Fitting a minibinder to the protein component of ribonuclease P

The protein component of ribonuclease P from Pseudomonadota poses a mixed chemical problem. The site sets long, positively charged lysines and arginines among nonpolar side chains and small hydroxyl groups, so a binder must cover greasy surface without stranding the polar groups beside it.

Target sequence: MAVRVRRLMVRSDFLKVKLGRRASTQSFVVQYLDVEAEDGLAVGFTASTKGVGNAVARNRARRRLKAVFDEVCRLNPDAAGQGKWLVLVAKAPILEIDYKYLVKDMRKALTEAGITC

Starting design, a 66-residue minibinder: QSEEDEDEEILLVLIALIILAAAEDGGADALETFDLSMLSPEDQKFVKKNRKEIQEIIKEEAEDAA

Every structure and outcome here comes from computation, and none has been measured.

At the start, the binder's first helix lies across the target's strands and reaches its Phe14 and Lys18, while the second helix meets target Thr46, Thr49 and Arg58. Each mutant is made from the running best and compared with it.

What does L14I do, given that binder Leu14 rests against target Lys18 and Val87? The substitution is predicted to be neutral, and the starting design stays. Isoleucine touches target Val17 and Gln31 instead, while binder Leu17 leaves target Phe14. One set of contacts seems to replace another of similar worth.

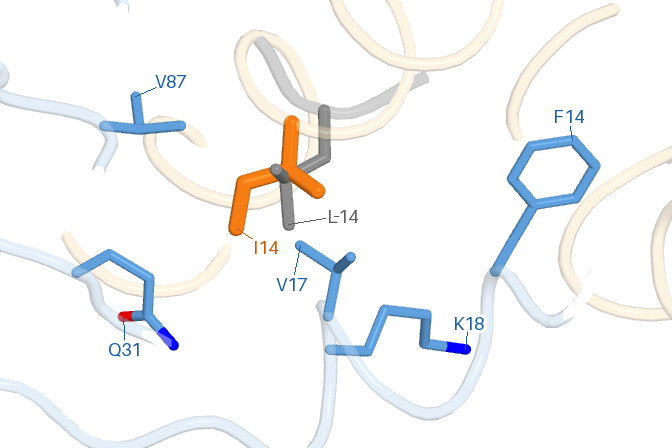
L14I near target Val17, Lys18, Gln31 and Val87, with the old side chain gray, the new one orange and the target's residues blue. Throughout, dashed lines are the polar contacts of just the one model drawn; a bond that most other predictions lack is treated as absent in the text.

How does E9D fare, shortening a binder glutamate that lies against target Lys50? It is predicted to be tolerated, without gain, and is not kept. Aspartate hydrogen-bonds to target Ser48 and Thr49 and to the backbone of Thr49 and Lys50. These bonds may only repay the cost of taking the carboxylate out of water.

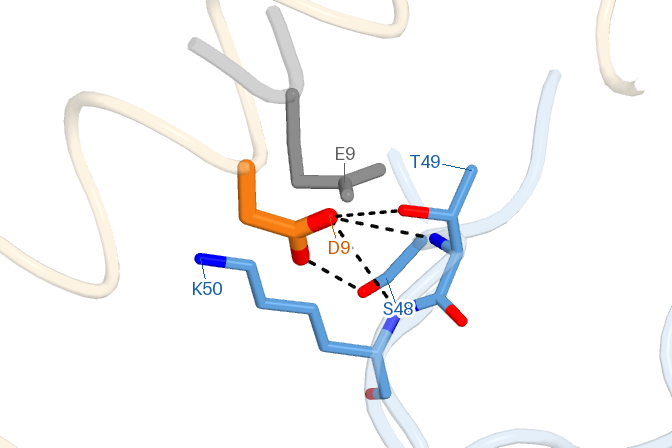
E9D beside target Ser48, Thr49 and Lys50.

What follows from E9L, V13T and I15L together? Binder Glu9 touches target Lys50, Val13 touches target Thr46, and Ile15 has no lasting partner. The mutant is predicted to be strongly advantageous and becomes the running best. In a shifted pose, Leu9 covers target Lys50 and Gly51, Thr13 meets target Thr46 and Val89, and Leu15 remains free. Binder Glu8 and Asp43 also reach target Lys50 and Lys18, respectively. Leucine plausibly suits the hydrocarbon stem of Lys50, though no single substitution can take the credit.

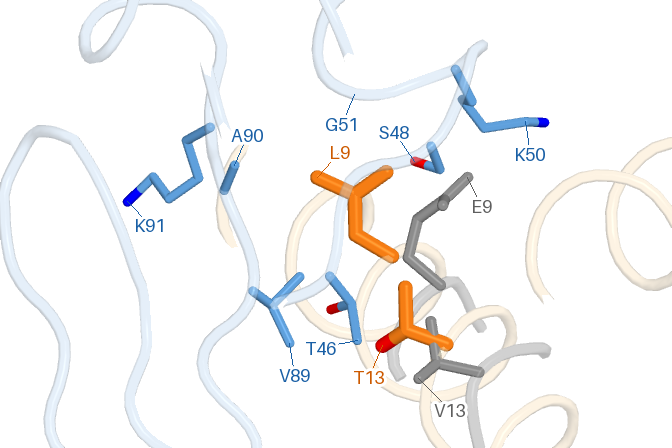
E9L and V13T among target Thr46, Ser48, Lys50, Gly51 and Val89.

What about E6L, L14V and E53Q? Binder Glu6 pairs with target Arg22 and Lys91, hydrogen-bonds to Ser24 and touches Val29. Binder Leu14 lies on target Val17 and Lys18, and Glu53 bonds to the backbone of target Thr49 and Lys50. The combination is predicted to be deleterious and is dropped. The binder shifts, setting Leu6 on target Arg22, Val29 and Val89, and Val14 on target Phe14 and Leu15, while Gln53 only grazes target Thr49. The new nonpolar contacts probably fail to replace the polar bonds of the two acids.

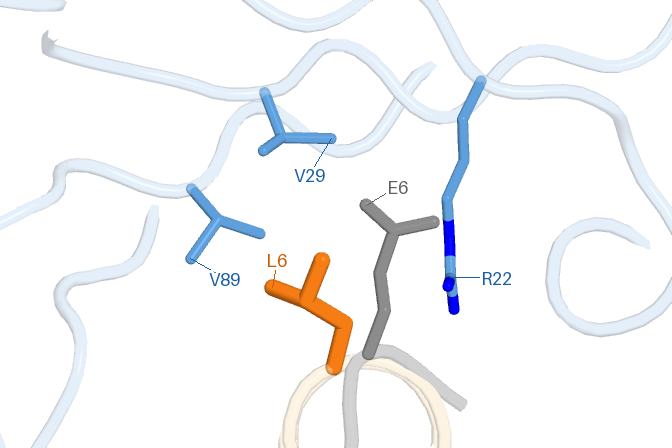
E6L near target Arg22, Val29 and Val89, with the old binder superposed on the new pose.

How does the binder respond to E8V, D43P and E53R? Its Glu8 and Asp43 form salt bridges with target Lys50 and Lys18, respectively, and Glu53 holds the target backbone at Thr49 and Lys50. This set is predicted to be severely damaging and is discarded. The pose moves, Val8 and Arg53 find no stable partners, and Pro43 touches target Phe14. Trading three acids for two neutral residues and a base likely weakens attraction to this positive surface, and proline may disturb the second helix.

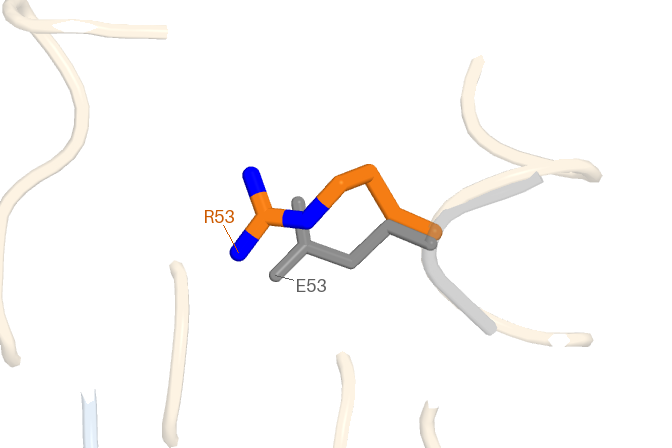
E53R, with the old binder superposed on the new pose and no target residue near enough to draw.

What happens with E8G, L9F and E60K? Binder Glu8 pairs with target Lys50, Leu9 covers target Lys50 and Gly51, and Glu60 bridges target Arg58 and Arg62. The mutant is predicted to be highly deleterious, and the running best stands. No reliable arrangement of the complex emerges, so new contacts cannot be assigned. A lysine facing arginines, a helix-loosening glycine and a bulky ring are all possible causes.

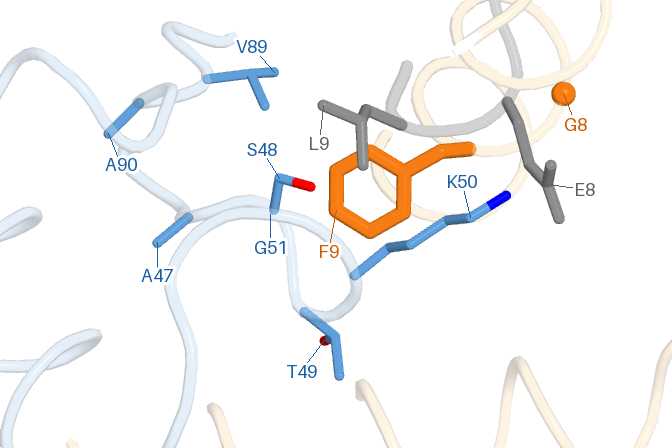
L9F and E8G with target Ser48, Thr49, Lys50, Gly51 and Val89.

What is the effect of L17Y, D43Q and E56Q? Binder Leu17 sits on target Thr46 and Val87, Asp43 pairs with target Lys18, and Glu56 hydrogen-bonds to target Thr49. Together they are predicted to be neutral, and none is kept. Tyr17 stays on target Val87 and hydrogen-bonds to Thr46, Gln43 disengages, and Gln56 leans on target Arg58. Either these polar links matter little or gains and losses cancel.

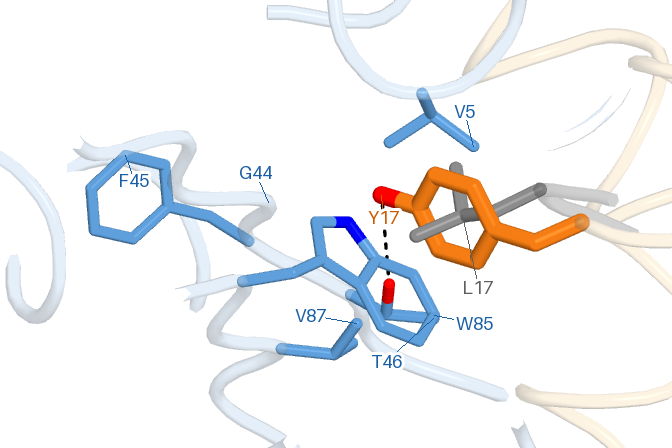
L17Y near target Phe45, Thr46, Trp85 and Val87.

What comes of D7E, L9V and E53L? Binder Asp7 pairs with target Arg22, Leu9 covers target Lys50 and Gly51, and Glu53 bonds to the nearby target backbone. The result is predicted to be damaging, so the running best is unchanged. Glu7 keeps the salt bridge, but Val9 touches only target Lys50 and Leu53 falls out of contact. As the pose shifts, binder Glu6 loses target Arg22, Ser24 and Val29. Valine's shorter reach and leucine's inability to make side-chain hydrogen bonds may both contribute.

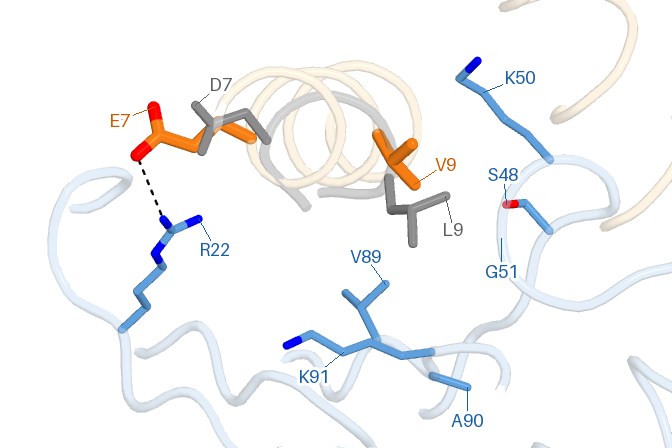
L9V and D7E near target Arg22, Lys50, Gly51 and Val89.

Does E24S matter, when binder Glu24 sits in a loop with no regular target partner? It is predicted to be deleterious and is set aside. Serine makes no lasting contact either, yet the pose shifts, parting binder Glu6 from target Ser24 and Val29, and binder Glu8 from target Lys50. Local contacts do not explain this, though loop shape or overall charge might.

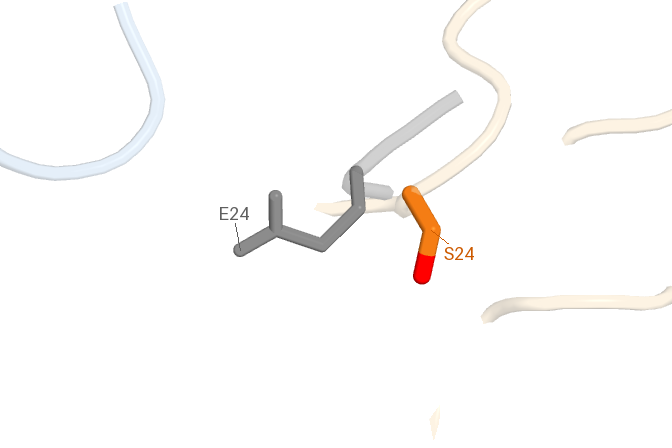
E24S, with the old binder superposed on the new pose and no target residue within drawing range.

And E53D, which shortens the binder acid that touches target Thr49 and bonds to the backbone there and at Lys50? This substitution is predicted to be beneficial and is carried forward. Aspartate keeps the backbone bonds and adds contact with target Ser48. Binder Thr13 gains a hydrogen bond to target Thr46 and Glu56 pairs with target Arg58, although binder Asp43 no longer lies against target Lys18. The shorter, less flexible acid may let the second helix settle more snugly.

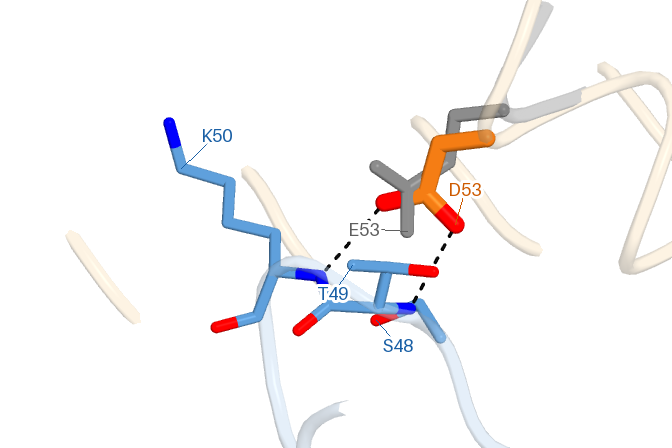
E53D beside target Ser48, Thr49 and Lys50.

How do I10V, L11E and E56M combine? Binder Ile10 lies on target Arg22, Val29 and Gln31, Leu11 just brushes target Lys18, and Glu56 pairs with target Arg58. The trio is predicted to be advantageous and gives a new running best. With the pose shifted, Val10 stays on target Arg22 and Val29, Glu11 forms a salt bridge with target Lys18, and Met56 rests on target Thr49. Binder Leu9, Leu15 and Leu17 pick up target Val89, Lys18 and Phe14, respectively, while a few polar links lapse. Putting an acid beside the lysine is a plausible benefit, but it is not tested alone.

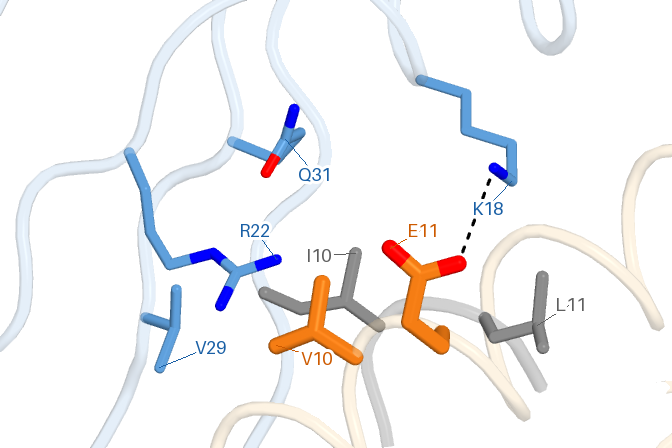
I10V and L11E among target Lys18, Arg22, Val29 and Gln31.

What do M38Q, I58V and K59R bring? Binder Met38 rests on target Arg11, while Ile58 and Lys59 make no persistent target contact. These substitutions are predicted to be beneficial, and all are kept. Gln38 hydrogen-bonds to target Arg11, Val58 and Arg59 stay out of the interface, and binder Leu17 gains target Thr46. An amide suits arginine's hydrogen-bond donors, though the other two changes could act through the binder's fold.

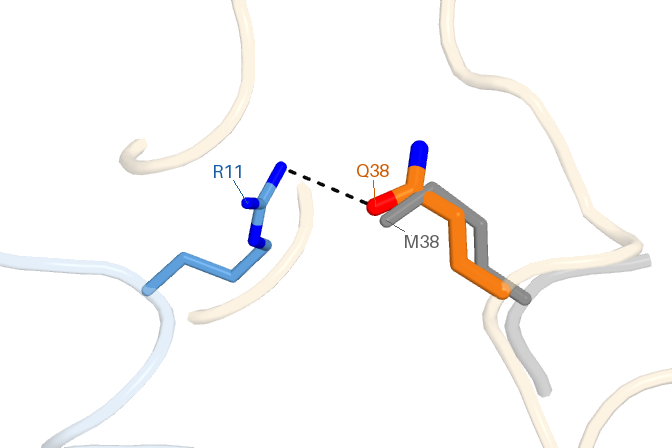
M38Q beside target Arg11.

What results from D7H, L14Y and E60W? Binder Asp7 pairs with target Arg22, Leu14 nestles among target Lys18, Gln31 and Val87, and Glu60 bonds to target Thr49 and Arg58. The mutant is predicted to be severely deleterious and is not kept. The binder docks differently, with His7 hydrogen-bonded to target Arg22, Tyr14 reaching target Trp85 and Leu86, and Trp60 on target Arg58, Asn59 and Arg62. Lost salt bridges and added bulk probably outweigh these new contacts.

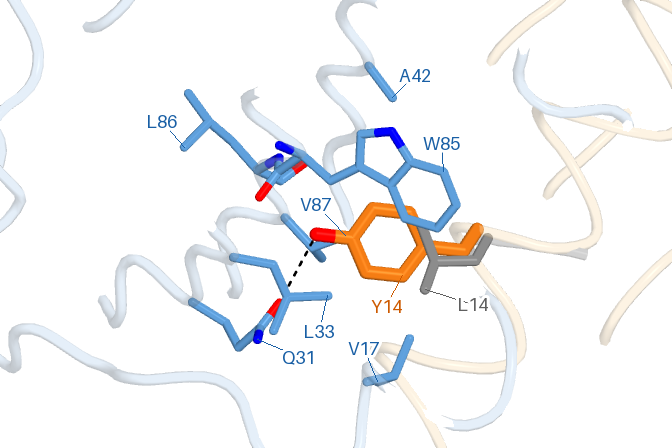
L14Y near target Val17, Gln31, Trp85, Leu86 and Val87, with the old binder superposed on the new pose.

How do L14V, L15P and Q38G fare? Binder Leu14 touches target Lys18, Gln31 and Val87, Leu15 also touches target Lys18, and Gln38 bonds to target Arg11. They are predicted to be very damaging and are dropped. The complex cannot be modelled with confidence. Proline in the middle of the main binding helix is a likely culprit, although the other substitutions also trim contacting side chains.

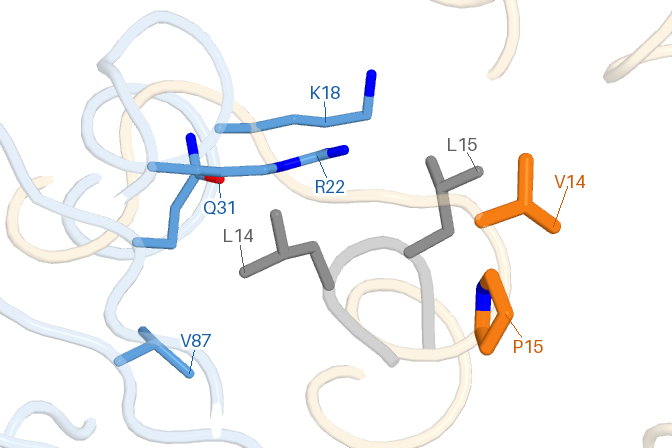
L14V and L15P near target Lys18, Arg22, Gln31 and Val87, with the mutant superposed on the earlier design's pose.

What about T13F, L14M and E63K? Binder Thr13 meets target Thr46, Leu14 lies on target Lys18, Gln31 and Val87, and Glu63 pairs with target Arg58. The combination is predicted to be strongly deleterious, leaving the running best in place. Phe13 spreads over target Thr46, Ala47, Ser48 and Val89, Met14 trades target Gln31 for Phe14 and Val17, and Lys63 has no partner. Binder Val10 loses target Val89, and Glu11 loses target Arg22. The ring may crowd the strand surface, and the charge reversal may repel Arg58.

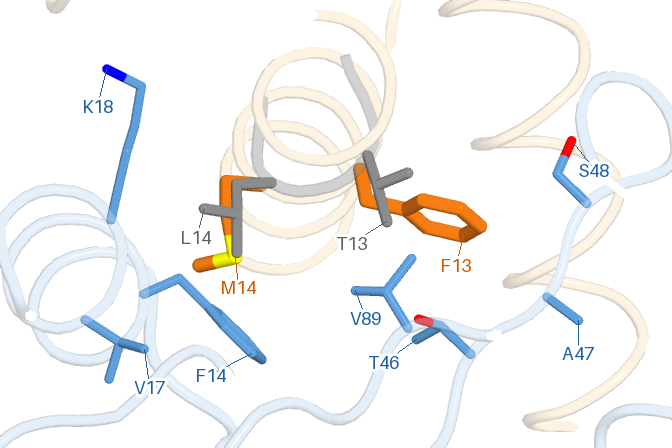
L14M and T13F among target Phe14, Val17, Lys18, Thr46, Ser48 and Val89.

What is the effect of L9Y, A22P and D53E? Binder Leu9 covers target Lys50, Gly51 and Val89, Ala22 touches target Arg11, and Asp53 now pairs with target Lys50. This mutant is predicted to be highly damaging and is discarded. Tyr9 keeps only target Lys50, Pro22 moves to target Met9 and Phe14, and Glu53 retains the salt bridge. Binder Ala21 loses target Val10 and Phe14. Tyrosine may fit less well than leucine, and proline may distort the helix end.

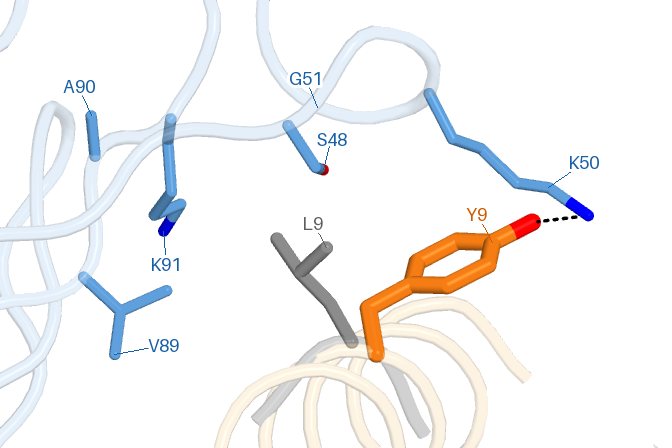
L9Y near target Ser48, Lys50, Gly51 and Val89.

The best design overall carries E9L, I10V, L11E, V13T, I15L, M38Q, E53D, E56M, I58V and K59R. It has a confidently modelled interface and is predicted to bind far better than the start.

Final sequence: QSEEDEDELVELTLLALIILAAAEDGGADALETFDLSQLSPEDQKFVKKNRKDIQMIVREEAEDAA

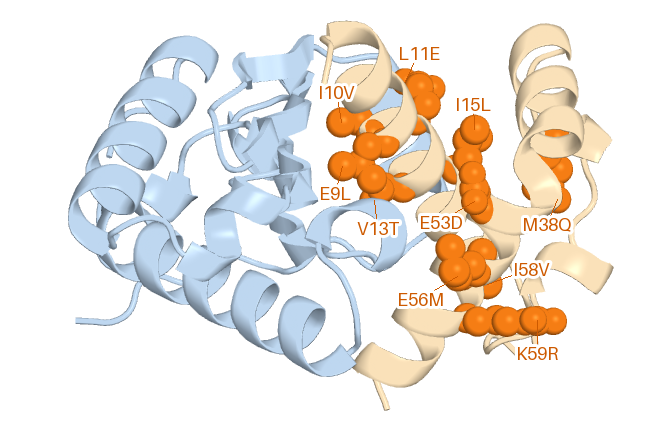
The whole final complex, with the target pale blue, the binder pale orange and side chains that differ from the start as orange spheres.

The predictions favor a first helix with a face of small and medium, mostly nonpolar side chains. Binder Leu9 and Val10 cover the region around target Val29, Gly51 and Val89, Thr13 meets target Thr46, and Leu14 fits by target Val87. Binder Leu17, Ile18 and Ala21 gather on target Phe14.

Around that face, the predictions favor acids. Binder Glu6, Asp7 and Glu11 serve target Lys91, Arg22 and Lys18, while Glu60, Glu63 and Asp64 address target Arg58 and Arg62. Binder Gln38 offers an amide to target Arg11. The short acid at binder position 53, beside target Lys50, is the only predicted gain isolated to one substitution.

The features to avoid appear to be aromatic rings at binder positions 9, 13 and 14, prolines in the helices, and positive charges in place of the interface acids. These warnings come from combined substitutions, so individual blame is uncertain. Even a residue away from the interface, such as binder Glu24, is predicted to be worth keeping.